Binder Design Notes: A Two-Helix Site on a Holliday Junction Resolvase

The target is a Holliday junction resolvase from Acetobacteraceae, an enzyme family that cuts four-way DNA junctions; the sequence used here may be one domain of it. The binder is a small protein of 89 residues.

Target sequence: MLLALDLSTHTGWAAAEPSDVPRAGVWHLRGDGIGAYGTALQDCLDDLHKLCRFTRVVMEAPLPPGAQTHAATARIQLGLAAAVEMWAYQLSIPCQEASASTVRKAVIGNGRAKKDDVMAWVRRKGWSAIDDNAGDALALWEYARHRGPMQMRSAA

Starting binder sequence: MTPAEREEKYRAPIRVAFEFHSMIRDFKARERDLRERGGPGAERDAERAAFRVRSLRELLEIIEAEAPLSNPEVARLHPEVLAEIEASR

Here is the predicted structure of the unmutated complex.
Amino acid sequence: MLLALDLSTHTGWAAAEPSDVPRAGVWHLRGDGIGAYGTALQDCLDDLHKLCRFTRVVMEAPLPPGAQTHAATARIQLGLAAAVEMWAYQLSIPCQEASASTVRKAVIGNGRAKKDDVMAWVRRKGWSAIDDNAGDALALWEYARHRGPMQMRSAA
Amino acid sequence: MTPAEREEKYRAPIRVAFEFHSMIRDFKARERDLRERGGPGAERDAERAAFRVRSLRELLEIIEAEAPLSNPEVARLHPEVLAEIEASR
């Protein structure tokens, strides 16, 4: 199966075989500091992997250095990305990334699409998302399902 | 759909559901044990166990939507899953 992740303390996920209707959800990561957040994320990944048996993972690319003005948010975003990369590496699962603007341009037709535009797109697909975190994960999943491993940037 | 076709369609999700129910039971016991004994890091480890239970329950809702144990034909094929649900209450 293909897994797509929108990484934050409210991590959105989307999962299916590329030809199937995707499932989506949100993990509300809890704890004090990136060690707790990263551990909670890897625990969730382990459990979802038991159900889905992932062969490929894609995540939203972290913002470039200097684009994030809040140091604590930047640390969390990079730390969660590293936790996913480590988890995928240990299981020999390819891990790739794409920027939010690239995904929204390809999937919705507007690289500057807002969260309401993403949610409207999810509804037009006939899919469900509990919030914009799950919606962004679905958009990334849709982007990636038509693209092979060599057509997307490796996270590593 | 025949019972054999239903079992084949749902075999892997039903076995994963059985495992998740067993894990929920174990993590609930772990949480309870940690909160009773206390000590350094026990509250943090208990919270991690509680979080795992909540996450697993969300995954079980997904499995139920695809292979509803409320369907008598599915339930009859998998009595061990029904017993595990009762044990996890």

The site on the target combines a helical face (T39, A40, D43, C44, D46, D47, K48's neighbour L48 aside, K50 and L51); to correct that list, the target has no K48, and the helical residues are simply T39, A40, D43, C44, D46, D47, L48, K50 and L51. Beside them lie strand residues W13, R23, V26, W27 and H28, and the loop residues L29 and R30. The site is therefore mixed: acids at D43, D46 and D47, bases at R23, R30 and K50, and greasy patches between them.

The starting binder meets this site with two helices. On helix 1, V16 rests against K50 and L51, F20 lies on K50, and E19 forms a salt bridge with K50. On helix 2, R48 pairs with D43, and R52 with both D43 and D47. F51 covers A40 and C44, L56 touches D47, L59 covers D47 and L48, I62 sits on W13 and R23, and I63 meets L51. E66 pairs with R23, while R54 lies near the like-charged R30.

Every structure and every outcome below is computed, not measured, so each effect on binding is a prediction. Each round is compared with the parent sequence, which changes only when a round scores above it.

1. The first round makes the replacement I63L on binder helix 2. It scores below the parent sequence in the prediction, by a plain margin, so I63 stays. I63 touches the target's L51, and L63 touches the same residue. Both side chains are greasy and equal in size, differing only in where they branch. The listed contacts do not explain the loss; a poorer fit of the new shape is a possible inference.

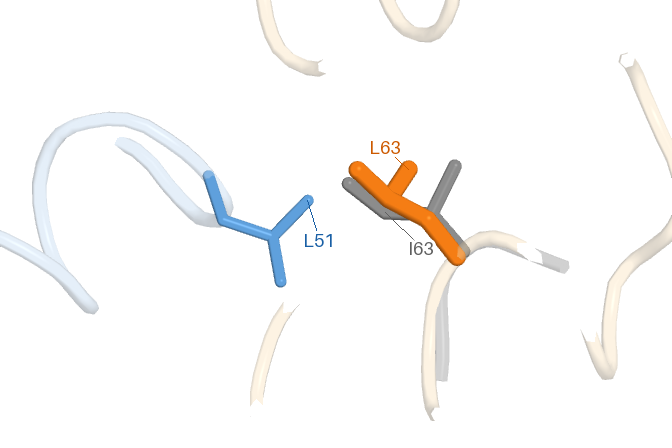
Close-up of I63L beside target residue L51, with the old side chain in gray, the new one in orange and the target's residues in blue. Only one of the repeated predictions is pictured each time, with dashes for its possible hydrogen bonds; the text counts only contacts that most of the models share.

2. Next comes E19K on binder helix 1. The predicted effect is strongly negative, and the parent sequence is kept. E19 lies against the target's K50 and forms a salt bridge with it. With K19, the model finds no reliable placement for the binder. The likely reason is charge: the replacement sets a positive side chain facing a positive K50, where there had been an attraction.

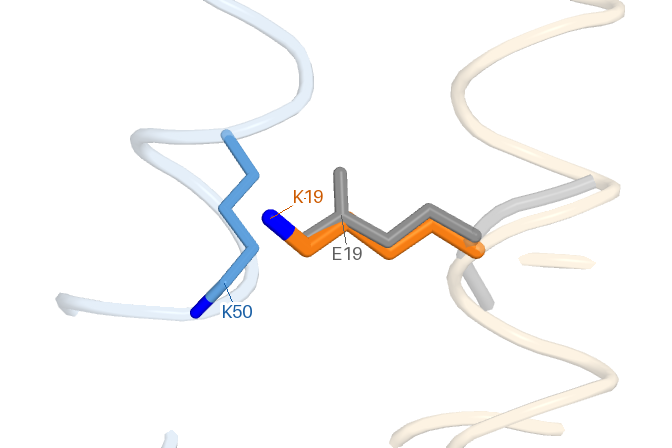
Close-up of E19K beside target residue K50.

3. This round combines L59A+I62R+E66H, all on binder helix 2. The modelled interface deteriorates sharply, and none of the three is carried forward. In the parent, L59 covers D47 and L48, I62 sits on W13 and R23, and E66 pairs with R23. The new complex has no dependable pose, so its contacts cannot be read. A plausible contributor is R62, which brings a positive charge towards the target's R23, but the round cannot separate the three.

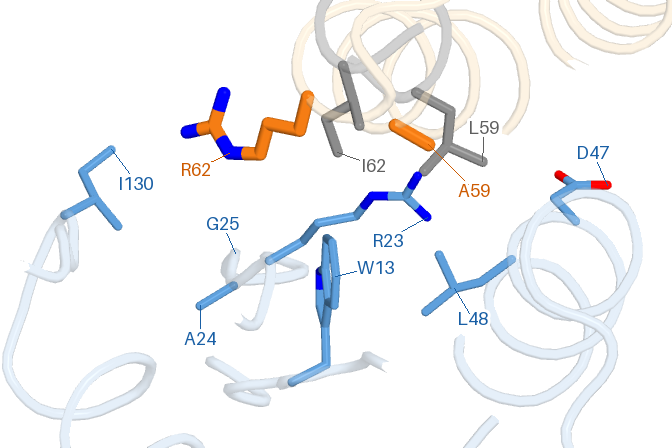
Close-up of I62R and L59A, laid onto the earlier design's pose, with target residues W13, R23, A24, G25, D47, L48 and I130.

4. The replacements are M23Y on helix 1 with R48K and I62V on helix 2. Together, M23Y+R48K+I62V score far below the parent sequence in the prediction, which therefore stands. M23 only brushes D47 and K50, R48 lies on T39 and pairs with D43, and I62 covers W13 and R23. The model gives no trustworthy position for the new side chains. K48 keeps the positive charge and V62 stays greasy, so simple chemistry does not account for so large a drop, and no single edit can be blamed.

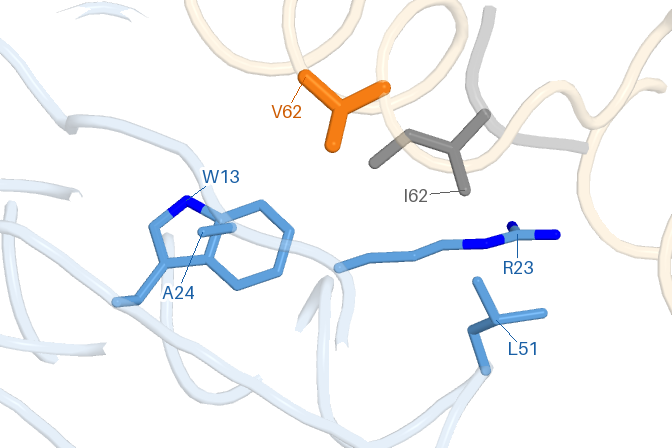
Close-up of I62V with target residues W13, R23, A24 and L51.

5. R52A is a single replacement in the middle of binder helix 2. Its predicted effect is strongly negative, and R52 is retained. R52 lies against D43 and forms salt bridges with both D43 and D47. A52 has no charge and very little reach, and the modelled complex loses its well-defined pose. The loss of a positive charge between two acids probably explains the result, and here no other edit confuses the reading.

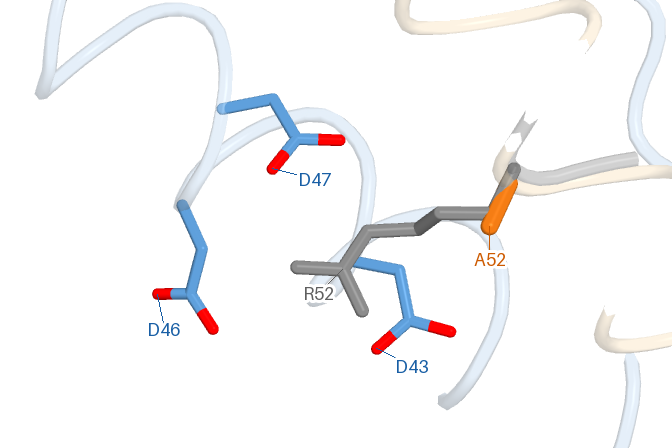
Close-up of R52A, laid onto the earlier design's pose, with target residues D43, D46 and D47.

6. This round joins V16A on helix 1 to E58L and L59A on helix 2. For V16A+E58L+L59A the modelled interface deteriorates by a large margin, and the parent sequence is unchanged. V16 covers K50 and L51, L59 covers D47 and L48, and E58 makes only slight contact with V26. No firm pose emerges for the variant. Cutting two greasy side chains down to alanine probably removes useful contact surface, though the share of each edit is unknown.

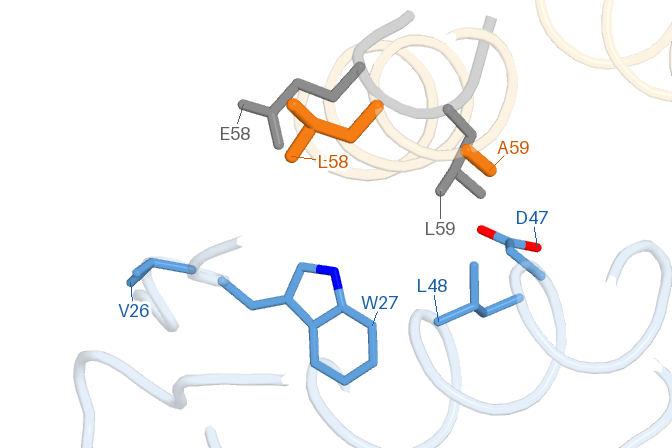
Close-up of L59A and E58L with target residues V26, W27, D47 and L48.

7. The replacement is I62M on helix 2. It scores level with the parent sequence in the prediction, and I62 is kept. I62 sits on the target's W13 and R23; M62 holds both and also reaches L51. The added contact brings no visible gain, and the contacts do not say why. A reasonable inference is that this position accepts either of two greasy side chains of similar bulk.

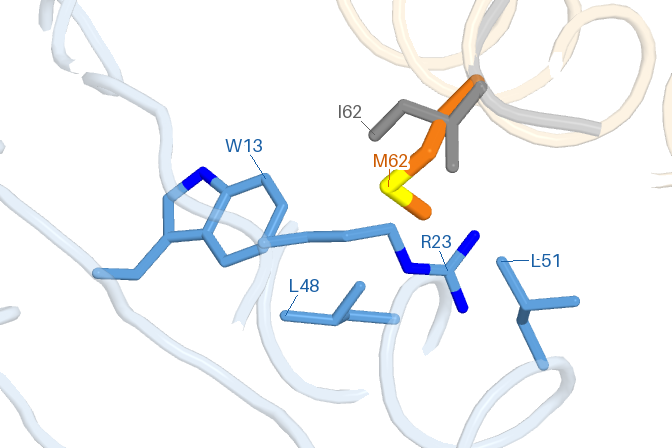
Close-up of I62M with target residues W13, R23, L48 and L51.

8. L56I is another swap between greasy side chains on helix 2. This one scores above the parent sequence in the prediction, by a plain margin, and I56 becomes part of the new parent. L56 touches the target's D47, and so does I56. As with I63L, the contact list looks the same before and after, so it cannot explain the change. A better fit of the branched side chain is only a guess.

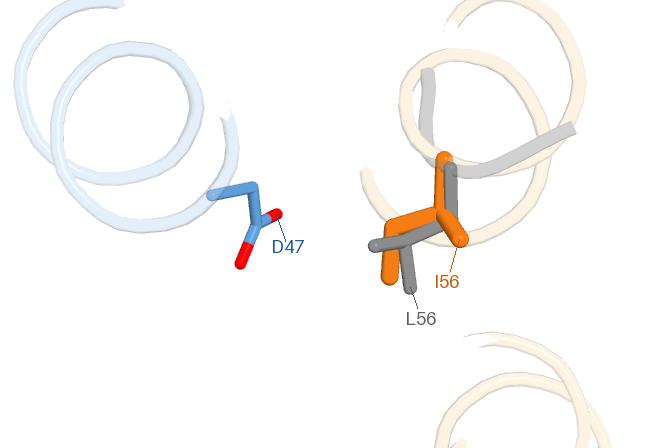
Close-up of L56I beside target residue D47.

9. The new parent is tested with M23K on helix 1 and E58T and E66Q on helix 2. The predicted effect of M23K+E58T+E66Q is negative, and all three are dropped. M23 lies on K50, whereas K23 forms a salt bridge with D47. T58 has no lasting contact in place of E58's faint touch on V26. Q66 gives up the salt bridge to R23 and merely grazes R23 and L51, while I62 gains contact with L51. One possible cost is the positive K23 arriving in the neighbourhood of K50, but the edits are not separated.

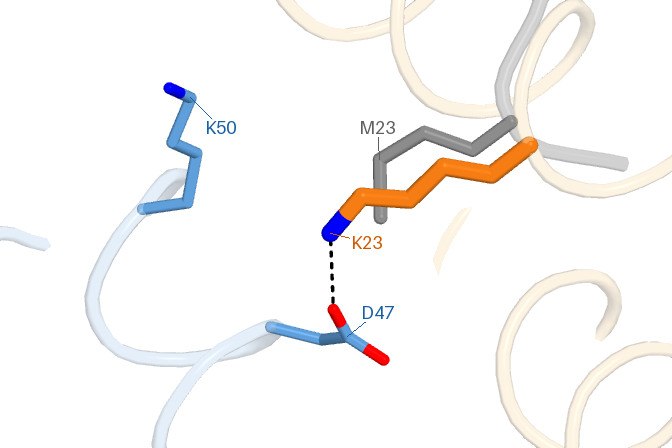
Close-up of M23K with target residues D47 and K50.

10. F51R changes the aromatic residue on helix 2. The modelled interface deteriorates plainly, and F51 remains. In this parent, F51 covers H28, A40 and C44; R51 keeps only A40. Elsewhere, V16 loses its contact with K50. The likely reason is that a charged side chain is a poor substitute for an aromatic ring against small, uncharged residues such as A40 and C44.

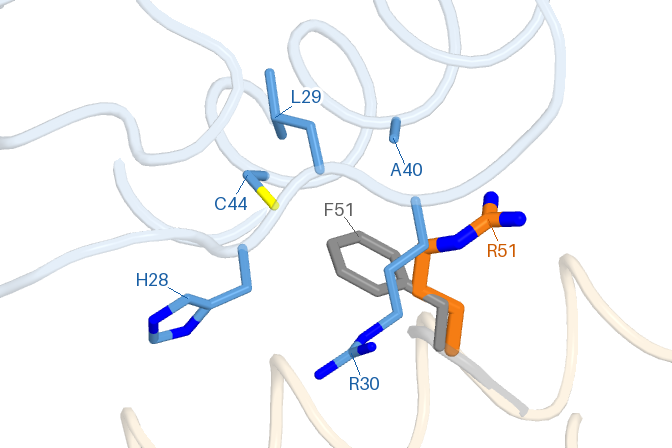
Close-up of F51R with target residues H28, L29, R30, A40 and C44.

11. Three helix 2 replacements are made together: R48D+F51R+I62Q. They score far below the parent sequence in the prediction, which is kept. R48 lies on T39 and pairs with D43, F51 covers H28, A40 and C44, and I62 sits on W13 and R23. The variant has no pose that can be trusted. F51R is already unfavorable alone in round 10, and D48 probably adds repulsion by placing a negative charge near D43. How much each edit costs remains open.

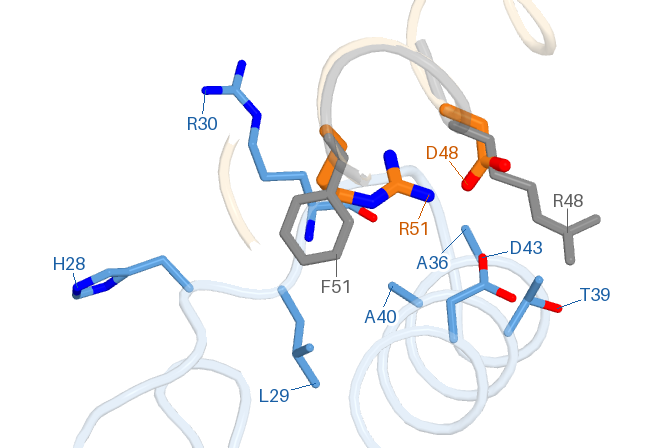
Close-up of F51R and R48D, laid onto the earlier design's pose, with target residues H28, L29, R30, A36, T39, A40 and D43.

12. E19Q returns to helix 1 with a side chain of nearly the same size but no charge. The predicted effect is strongly negative, so E19 stays. Q19 still lies against K50, but the salt bridge is gone. Other contacts shift too: the binder's E47 pairs with R30, and its R52 comes close to the like-charged K50. Since size is nearly unchanged, the missing negative charge is the likely cause, which agrees with E19K.

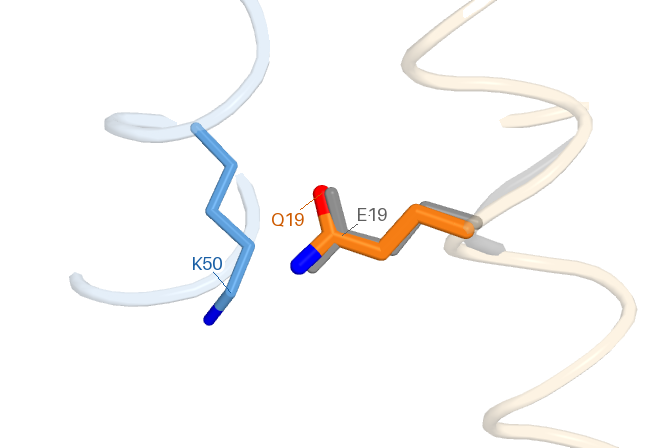
Close-up of E19Q beside target residue K50.

13. R54A removes a positive side chain from helix 2. It is predicted to match the parent sequence, no better and no worse, and R54 is retained. R54 sits near the target's R30, an unfavorable pairing of like charges. A54 makes no steady contact, while F51 now touches R30. Relief from repulsion might have been expected to help, but no gain appears, and the contacts do not show why.

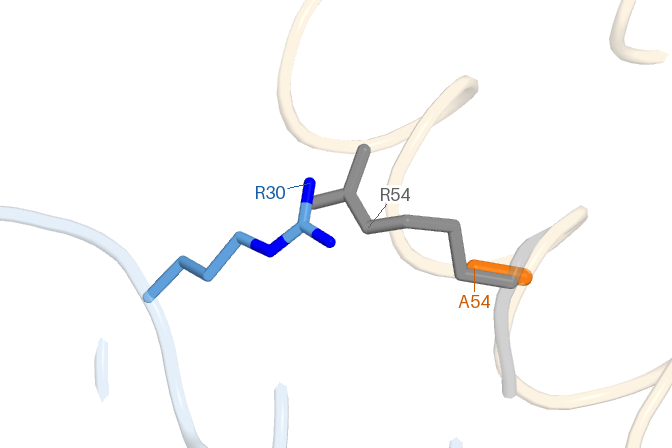
Close-up of R54A beside target residue R30.

14. F20Y adds a hydroxyl group to an aromatic ring on helix 1. The modelled interface improves by a plain margin, and Y20 joins I56 in the parent sequence. F20 covers D47 and K50. Y20 keeps both contacts, and its side chain also forms a hydrogen bond to the backbone of D47. The probable benefit is that a polar contact is added with no loss of the aromatic one.

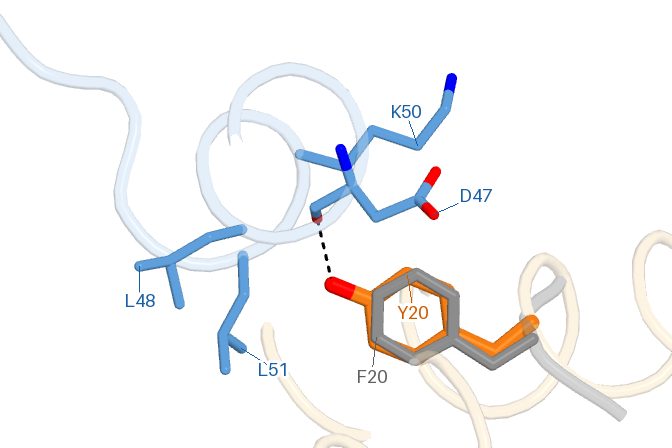
Close-up of F20Y with target residues D47, L48, K50 and L51.

15. L59F puts a larger, aromatic side chain on helix 2. It scores below the parent sequence in the prediction, and L59 is kept. L59 covers D47 and L48; F59 holds both and adds W27, while I62 gains L51. Against these gains, E19 loses its salt bridge with K50. That loss may outweigh the new contacts, an inference in line with both earlier replacements of E19.

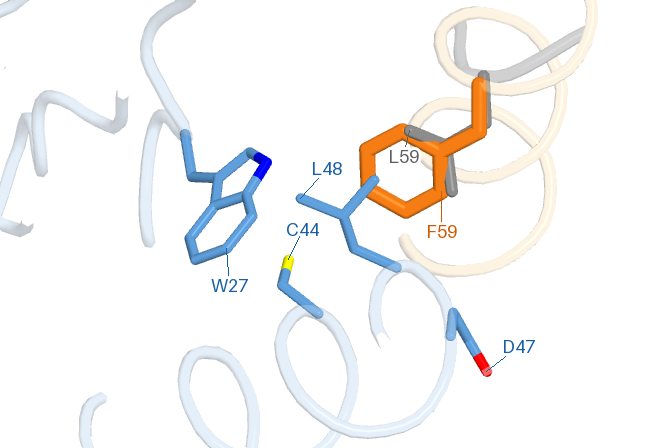
Close-up of L59F with target residues W27, C44, D47 and L48.

16. The round makes F51K+R54K+E66F, all on helix 2. The predicted effect is strongly negative, and the parent sequence stands. F51 covers A40 and C44, R54 lies near the like-charged R30, and E66 pairs with R23. The variant's contacts cannot be read, because no settled pose is found. K51 probably hurts for the same reason as R51, by replacing a ring with a charged chain, but the edits are not tested apart.

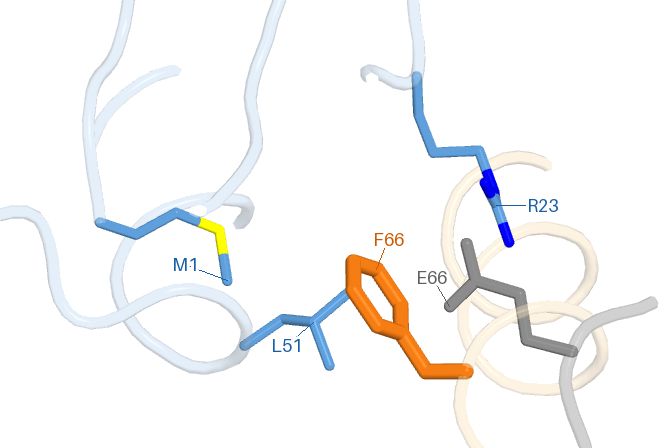
Close-up of E66F with target residues M1, R23 and L51.

17. P13L on helix 1 is combined with R54E and E66M on helix 2. P13L+R54E+E66M scores above the parent sequence in the prediction, by a plain margin, and all three are carried forward. P13 has no steady target contact, and L13 just grazes L51. E54 forms a salt bridge with R30, where R54 had a like charge nearby. M66 gives up the salt bridge with R23 but still lies against that residue. The opposite charge at position 54 is a likely contributor, yet the gain belongs to the three together.

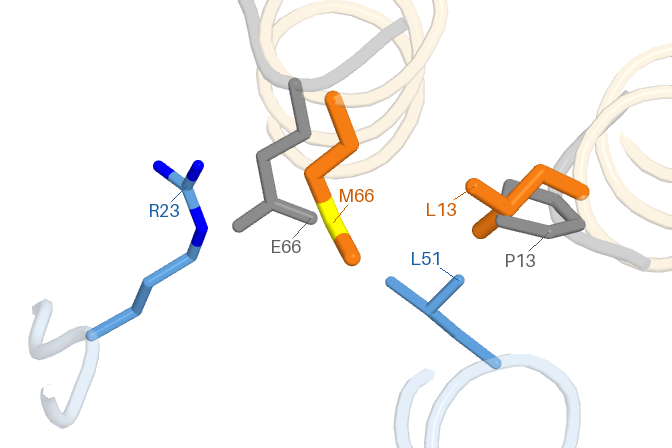
Close-up of E66M and P13L with target residues R23 and L51.

The overall best design is this last parent sequence, which carries P13L, F20Y, R54E, L56I and E66M. It is predicted to be far better than the starting binder, and its modelled interface is confident.

Final binder sequence: MTPAEREEKYRALIRVAFEYHSMIRDFKARERDLRERGGPGAERDAERAAFRVESIRELLEIIEAMAPLSNPEVARLHPEVLAEIEASR

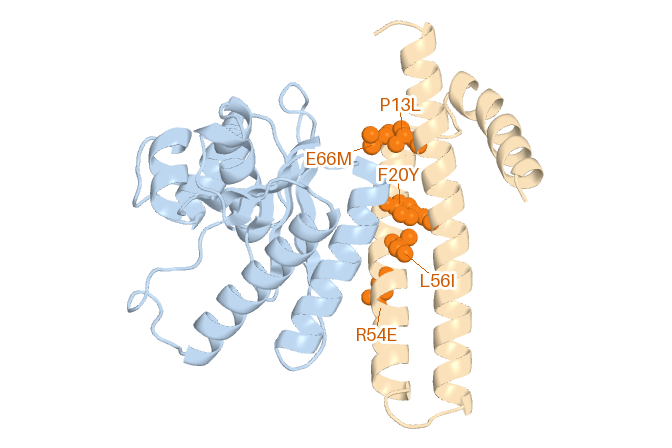
The whole final complex, with the target in pale blue, the binder in pale orange and the side chains that differ from the start as orange spheres.

What does this target want from a binder? The predictions favor matching its charges first. Position 19 needs a negative side chain for K50: both K and Q are costly there, each tested alone. Position 52 needs a positive one for D43 and D47, since R52A alone is strongly unfavorable. R48 also pairs with D43, but its replacements were tested only in groups, so its importance is less certain. At position 54, a negative side chain facing R30 appears in the best design, while removing the positive one alone changes nothing.

The greasy and aromatic positions come next. The predictions favor F at 51, over A40 and C44, and Y at 20, where a ring and a hydrogen bond to D47 work together. They favor I at 56 and 63, and L over F at 59. Position 62 takes I or M equally well. V16 also belongs to this greasy surface, though it was changed only as part of a group.

Position 66 calls for caution. M does well there in one group, while H, Q and F sit in groups that do poorly, so a salt bridge to R23 does not seem essential, but M's own effect is unknown. Above all, the predictions advise against a positive charge facing K50, the loss of the charge facing D43 and D47, and a charged chain in place of F51. They also show that extra contacts do not guarantee a gain, as I62M and L59F illustrate.